A glycine sat among the hydrophobic strand residues of this site, leaving main chain open where a side chain would otherwise stand. It belonged to the target, a Bbp16 family capsid cement protein from Desulfovibrio.

Target sequence: MLFDAENLFSRDQAVTATAKSANTLDLGSGDHGPSERLSLVVCAVGFTAGSLTVEVHTADACSDAGVLTSPVTVASYPVSADALTAGGNVVVSRLPHGLKRYVCLNYAAATGEGTVAPAGGTITAGLVLDVPAEKTMPKA

Starting minibinder, 78 residues: GYDFENMSYSEIRRVLEELAKKGEYSSEETRRAVRRIFRVLIKRMSKRSRRYLYWLWNELGADSPAFINFLIVILERV

Folding the sequences together gives this model.
Amino acid sequence: MLFDAENLFSRDQAVTATAKSANTLDLGSGDHGPSERLSLVVCAVGFTAGSLTVEVHTADACSDAGVLTSPVTVASYPVSADALTAGGNVVVSRLPHGLKRYVCLNYAAATGEGTVAPAGGTITAGLVLDVPAEKTMPKA
Amino acid sequence: GYDFENMSYSEIRRVLEELAKKGEYSSEETRRAVRRIFRVLIKRMSKRSRRYLYWLWNELGADSPAFINFLIVILERV
């Protein structure tokens, strides 16, 4: 369920090269799945260098270790070096359509000559539910 | 300070954005403000949203940069 300990893809995960999010989320058979208004939020803290592309991977099955079986990529969010080093919420997006039961993120780093690896920072990423207000607050 | 109990969600969000810009996530001033904001949100929000907020608090804590930044997104969506 989206409101248990498994709602974070990453908590303070250091990313210095291409890596899967530490956690894979199980969206279940659909009682509270993608029909809810959910946003992906990726928060970067402390990066001094590099860029990333955050990819959303999904599959019908995964290993006990959370490695997706035959995954598909349903979204990609480039994070420029300037955005990554500025930090904060570097991705805020509605959850894409087409998600299967299991979802993880892939933090893809550029490789090859002349590229700069991500350094110094951590990623915390998870799902944020639209929160309906039960009472109208006074306006400023 | 602030009178969070009488502030709108957008006003509270702006305070959180100011705190995030300062970058002093572990300061006592910031932790105190975040704790007060959390109490206000818990009183105002639905039972399902309260469960999510309690989970987020227990997972990240008041002095986590991610907690403040996730709250900013939550309040942007209300």

The binder's fourth helix lay on the strands, with Phe70 against that glycine, target Gly126. Its third helix met the target's N-terminal segment, while its first two helices and nearby loops met the target's C-terminal tail. All structures and effects on binding were computed, and none was measured. Each round added mutations to the best design so far, called the template.

Round 1 combined Arg44Phe, Lys47Gln and Leu60Lys, and ranked far worse than the starting template. No reliable complex emerged. Binder Arg44 had rested on target Met137 and Leu60 on target Arg11, while Lys47 had no stable partner. A lysine beside that arginine may have been repelled.

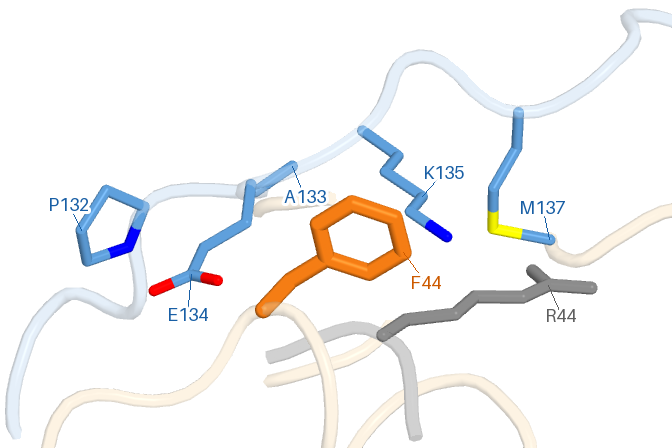
Arg44Phe overlaid on the template's pose near target Glu134 and Met137, with the old side chain gray, the new one orange and target residues blue. Throughout, dashed lines are the polar contacts of just the one model drawn; the discussion ignores those that don't recur across predictions.

In round 2, Glu11Lys, Arg48Leu, Tyr52Leu and Ala66Glu were predicted to be strongly deleterious, leaving the binder's placement uncertain. Leucines could replace neither the salt bridge from Arg48 to target Glu36 nor the hydrogen bond from Tyr52 to the backbone of target Leu127. Glu66 also put a charge where alanine had fitted against target Thr124.

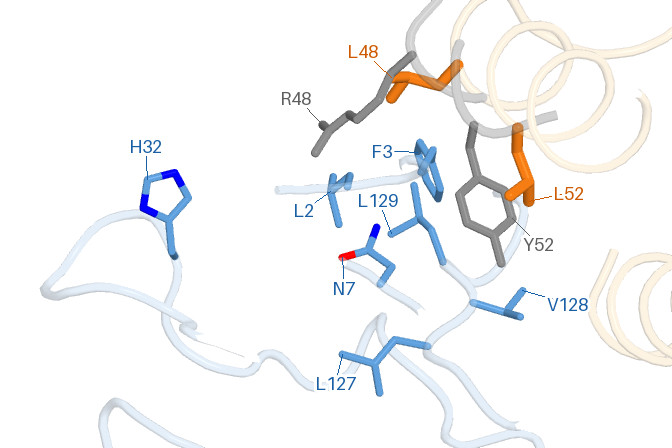
Tyr52Leu and Arg48Leu beside target Phe3, Leu127 and Leu129.

Tyr9Phe, Phe70Met and Val78Gln came out behind in the prediction in round 3. Met70 still touched target Val41, Ala125 and Val128, but lost the ring's contacts with target Leu8, Thr124 and Gly126. That loss may have outweighed new interactions with target Glu134: packing from Phe9, a hydrogen bond from Gln78 and a salt bridge from Arg44.

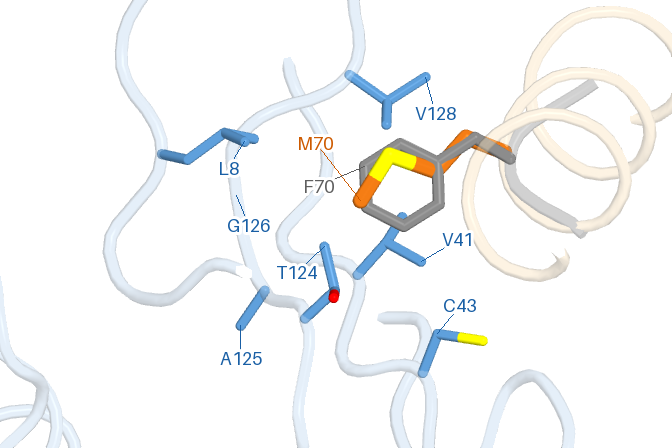
Phe70Met among target Leu8, Val41, Gly126 and Val128.

Round 4 introduced Glu11Asp, Arg44Lys, Glu59Asn and Phe70Glu, with a large negative predicted effect and no dependable docking. Glutamate at position 70 would have had to shed water to occupy a largely nonpolar patch. Neutral Asn59, meanwhile, could not keep the salt bridge to target Arg11.

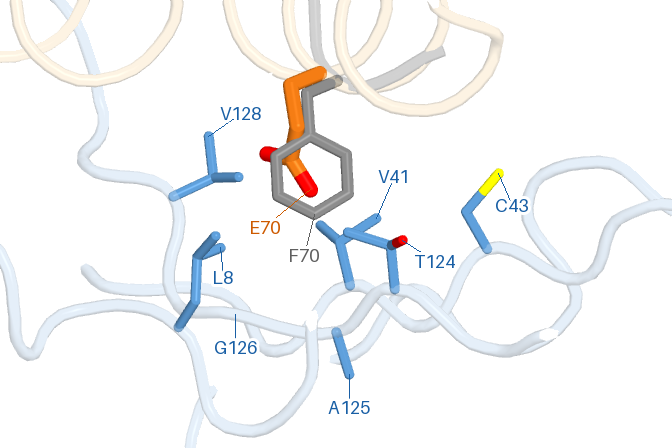
Phe70Glu overlaid on the template's pose near target Leu8, Val41 and Gly126.

The round 5 variant, Met7Lys, Met45Phe, Phe70Tyr and Val73Asn, ranked much worse and could not be placed with confidence. Binder Met45 had touched target Val131, and Val73 had touched target Val41, Val92 and Val128. A hydroxyl at position 70 and an amide at 73 plausibly lacked hydrogen-bond partners among the valines.

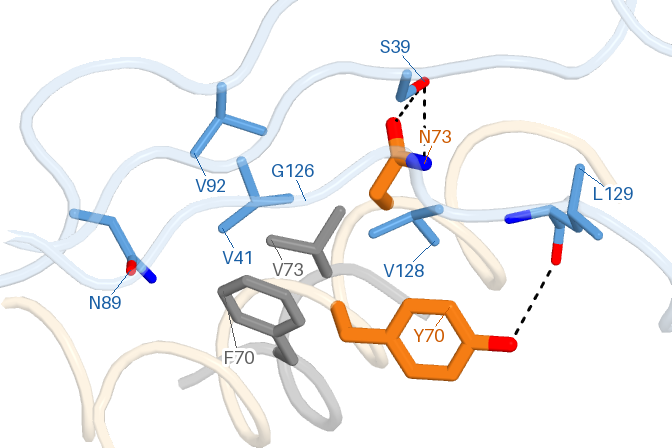
Phe70Tyr and Val73Asn facing target Val41, Val92 and Val128.

Pro65Leu, Ala66Met, Arg77Gly and Val78Thr fell far behind in round 6, without a trustworthy pose. Binder Pro65 and Ala66 had fitted against target Val45 and Thr124, where larger side chains may have been crowded. Glycine also removed the side chain that had hydrogen-bonded to target Ser39, and it tends to loosen helices.

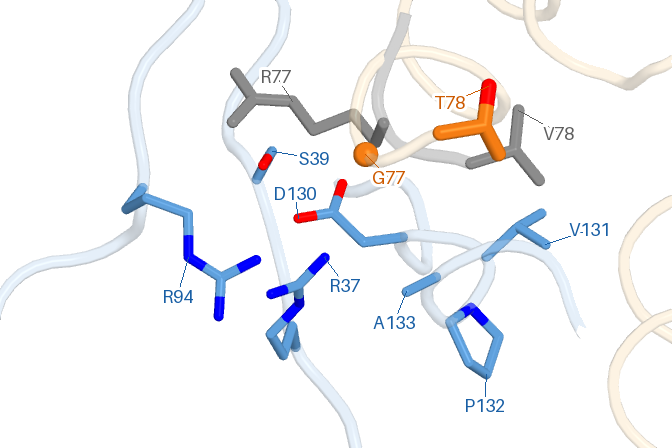
Arg77Gly and Val78Thr near target Ser39, Arg94 and Val131.

Round 7 brought Arg35Glu, Ser49Gly, Ile68Val and Val78Gln, which together were predicted to be beneficial. Where Val78 had simply leaned on target Val131, glutamine hydrogen-bonded to the backbone of target Val131 and Ala133. An amide suits a loop with exposed peptide groups, so this was a plausible source of the gain, although it had not rescued round 3. Gly49 only grazed target Val131, and positions 35 and 68 made no lasting contact. Binder Ser46 gained packing with target Pro132, while Tyr9 lost target Met137. All four mutations entered the template.

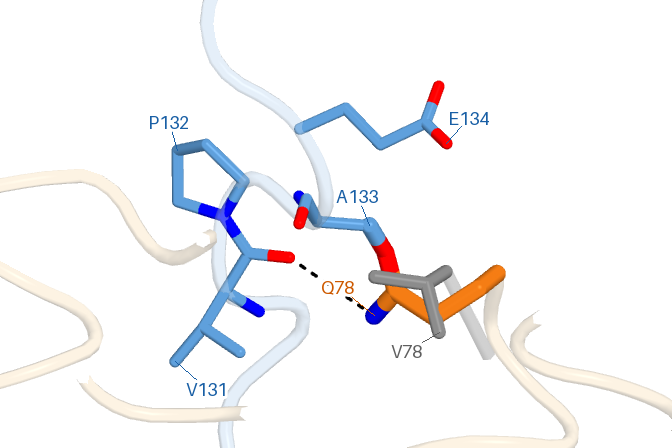
Val78Gln alongside target Val131, Pro132 and Ala133.

Lys43Asp, Ser46Val and Asn69His were predicted to be neutral in round 8 and were not kept. Histidine reproduced the asparagine's contacts with target Cys43, Gly88 and Asn89. A new main-chain hydrogen bond from Val46 to target Ala133 may have been offset by Met45 leaving target Val131.

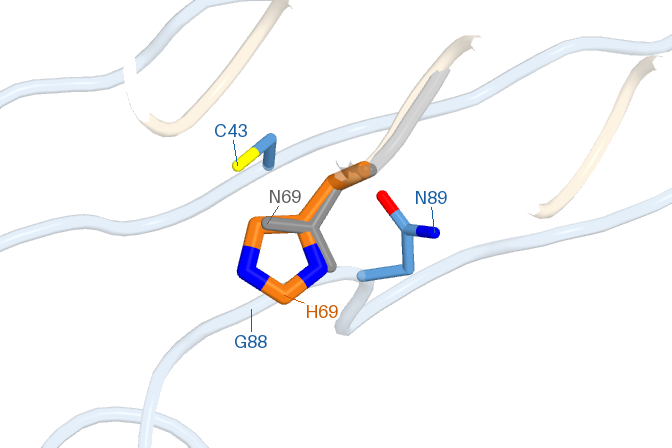
Asn69His beside target Cys43, Gly88 and Asn89.

In round 9, Tyr9Phe, Thr30Tyr, Trp57Phe and Asn69Gln came out ahead in the prediction. Gln69 kept the asparagine's contacts and added a side-chain hydrogen bond to target Asn89, perhaps because its extra methylene extended the amide's reach. Binder Ala66 also gained target Cys43. Phe9 stayed on target Ala133, and positions 30 and 57 lay outside the interface, though they could have acted through the fold. This variant became the template.

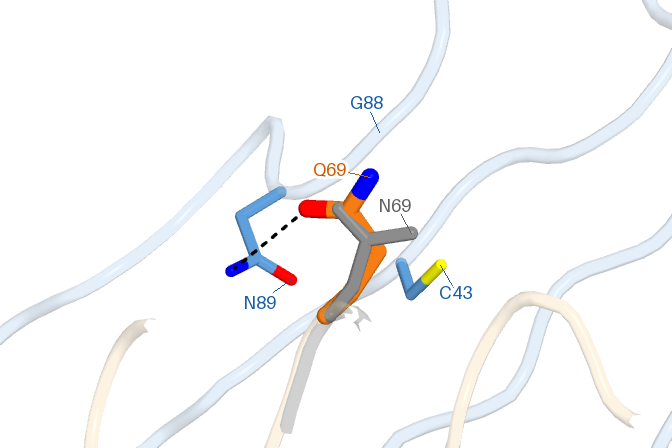
Asn69Gln beside target Cys43, Gly88 and Asn89.

The predicted effect of Arg48Ser, Ala66Leu and Val73Ala in round 10 was strongly negative, and no convincing complex formed. Serine could not keep the salt bridge to target Glu36, leucine added bulk where alanine had met target Cys43 and Thr124, and Ala73 offered less surface to target Val41 and Val92. Any of these could have contributed.

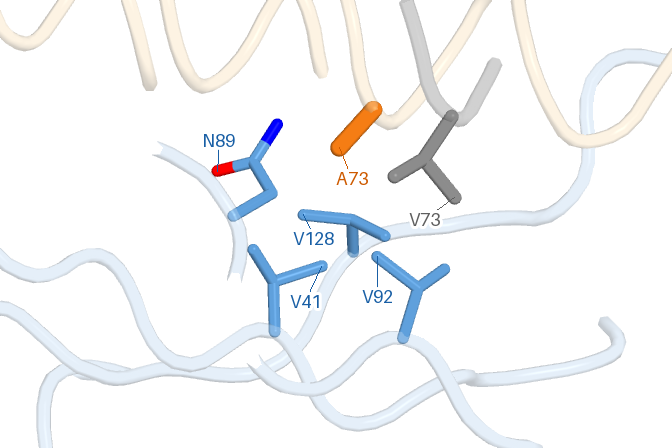
Val73Ala facing target Val41, Val92 and Val128.

Round 11 combined Val73Ala with Ser10Lys and Ser26Lys, and ranked better. Ala73 kept target Val41 but lost target Val92, and neither lysine engaged the target steadily. The Gln69 side chain now reached the backbone of target Asn89, while Gln78 lost its bond to target Ala133. The smaller residue may have let the helix settle differently, but the contacts did not clearly explain the gain. All three mutations were carried forward, and suspicion for round 10 shifted toward positions 48 and 66.

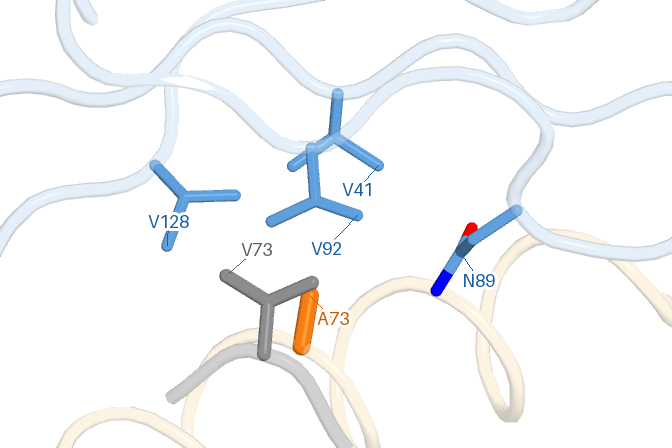
Val73Ala near target Val41, Asn89 and Val92.

Arg44Glu, Ser46Gln and Ala66Ile ranked far worse in round 12, with no reliable placement. Binder residues 44 and 46 had bonded to target Glu134 and Pro132 through main-chain atoms, which the replacements still possessed. Crowding of target Thr124 by the branched isoleucine was one possible cause, and repulsion between Glu44 and target Glu134 another.

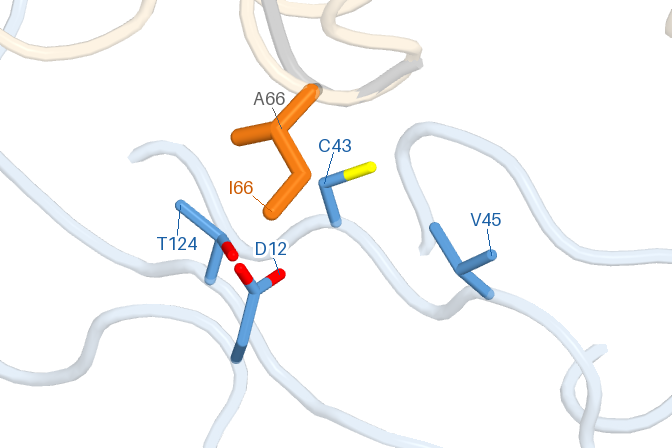
Ala66Ile overlaid on the template's pose near target Cys43, Val45 and Thr124.

In round 13, Phe4Leu, Val40Arg, Leu60Gln and Leu71Ile were predicted to be highly deleterious, and the pose became uncertain. Only Leu60 had made steady contact, against target Arg11. The other mutations, particularly the charged Arg40, may have disturbed the binder's own packing.

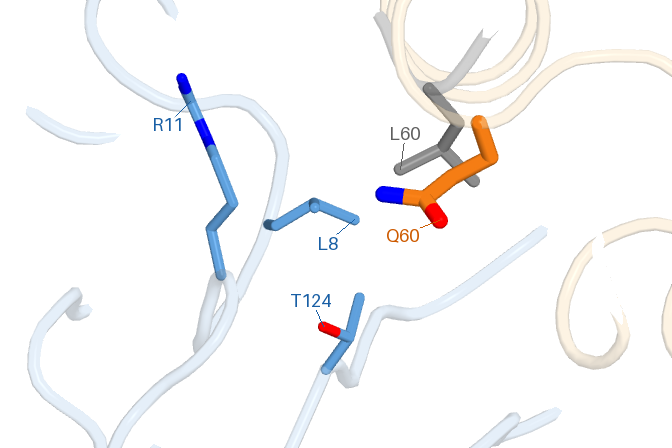
Leu60Gln near target Leu8, Arg11 and Thr124.

Ser8His, Arg48Met, Arg51Ala and Arg77Tyr came out far behind in round 14. Packing was plentiful: His8 met target Met137 and Pro138, Met48 met target Phe3 and Leu129, and Tyr77 met target Ser39, Arg94 and Asp130. However, the salt bridges from Arg48 to target Glu36 and from Arg51 to target Glu6 vanished, as did hydrogen bonds from Arg77 to target Ser39 and from Trp55 to the backbone of target Glu6. Added packing apparently could not replace these polar links.

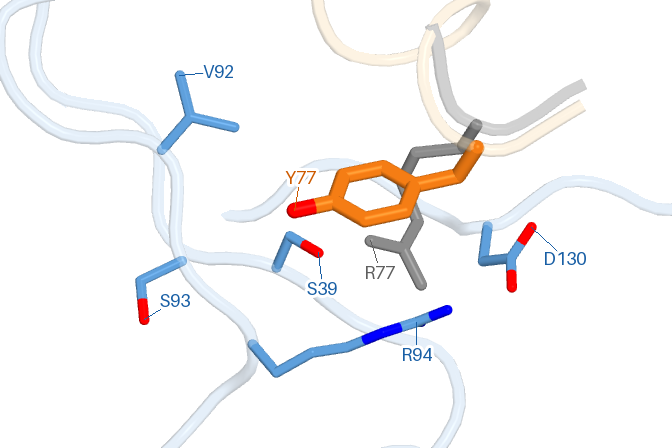
Arg77Tyr among target Ser39, Arg94 and Asp130.

Round 15 tested Lys43Glu, Arg44Met, Arg51Gln and Leu60Ala, whose predicted effect was sharply negative. Without a credible complex, only the old contacts offered clues. Gln51 lacked the charge to pair with target Glu6, and Ala60 was probably too short to cover target Arg11.

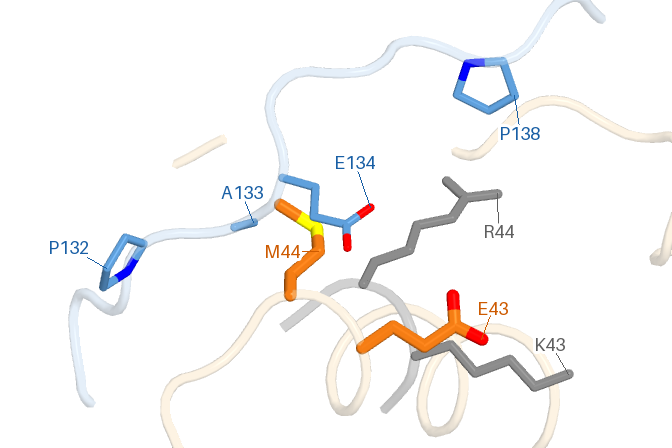
Arg44Met and Lys43Glu overlaid on the template's pose near target Pro132 and Glu134.

With Glu11Asp, Met45Asn, Arg51Lys and Leu60Arg, round 16 ranked much worse and gave no dependable pose. Lys51 preserved the charge facing target Glu6, though with a shorter reach. Likelier problems were Arg60 confronting target Arg11 and polar Asn45 replacing the methionine against target Val131.

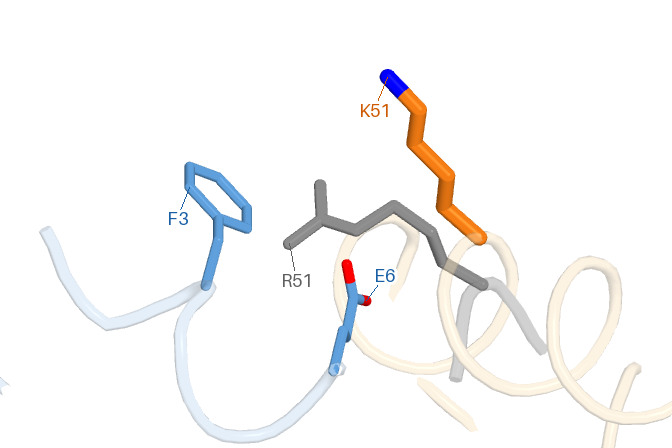
Arg51Lys overlaid on the template's pose near target Phe3 and Glu6.

Phe38His, Phe70Met and Ala73Val were predicted to be deleterious in round 17. As in round 3, Met70 lost target Leu8, Thr124 and Gly126, suggesting that a flexible chain covered this patch less well than a flat ring. Val73 reached target Val92 and Val128, but Gln69 lost its bond to the backbone of target Asn89. His38 stayed out of the interface.

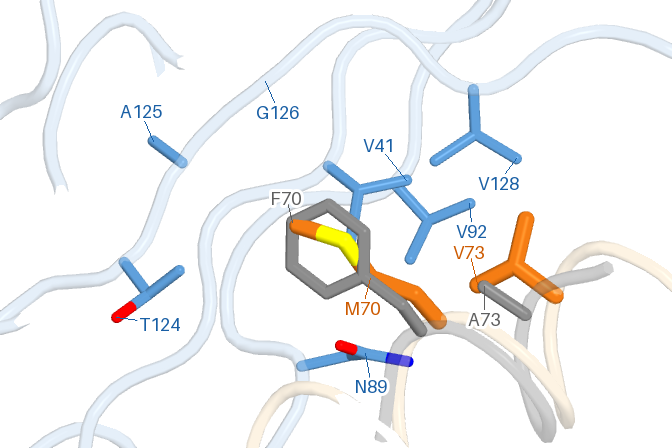
Phe70Met and Ala73Val facing target Val41, Val92, Gly126 and Val128.

Round 18 made Tyr30Thr, Ile37Val, Gln69Asn and Gln78Val, and came out far behind in the prediction. Asn69 and Val78 still touched the target, but the glutamines' hydrogen bonds to the backbone of target Asn89 and Val131 were gone. Binder Arg51 and Trp55 also lost their polar links to target Glu6. Positions 30 and 37 had no steady contacts, so the result supported a role for the glutamines without isolating either.

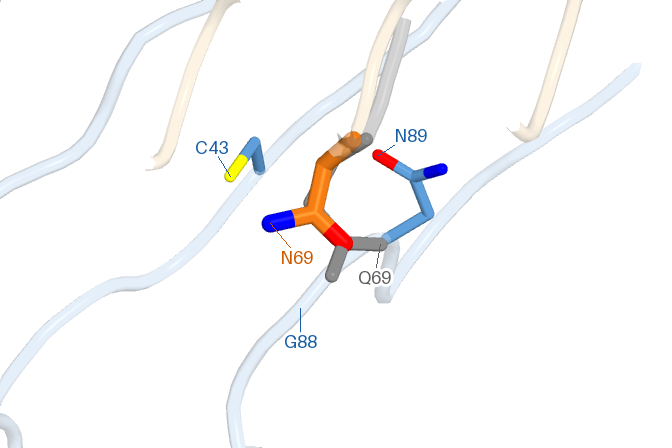
Gln69Asn beside target Cys43, Gly88 and Asn89.

The best design overall was the template from round 11, which ranked far better than the start and had a confidently predicted interface. It carried Tyr9Phe, Ser10Lys, Ser26Lys, Thr30Tyr, Arg35Glu, Ser49Gly, Trp57Phe, Ile68Val, Asn69Gln, Val73Ala and Val78Gln.

Final sequence: GYDFENMSFKEIRRVLEELAKKGEYKSEEYRRAVERIFRVLIKRMSKRGRRYLYWLFNELGADSPAFVQFLIAILERQ

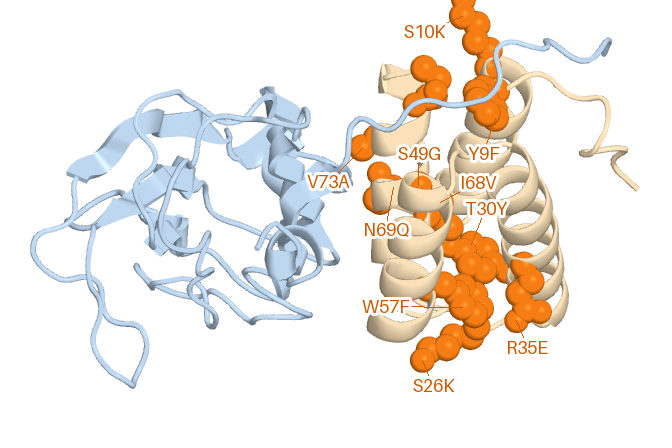
The final complex, with the target pale blue, the binder pale orange and side chains that differ from the start as orange spheres.

Because mutations always came in groups, the preferences at single positions remained inferences. The predictions favored a binder with phenylalanine at 70, covering target Gly126 and its hydrophobic neighbors, flanked by small alanines at 66 and 73. They favored glutamines at 69 and 78, whose amides reached the target's loop backbone, and arginines at 48 and 51 opposite target Glu36 and Glu6. Binder Glu59 and Leu60 supplied a counter-charge and a nonpolar surface for target Arg11, while Tyr52, Trp55 and Arg77 added hydrogen bonds. The changes to avoid, as the predictions ranked them, were methionine or a more polar residue at 70, anything larger than alanine at 66, a positive, polar or very small residue at 60, and the exchange of salt bridges for packing alone.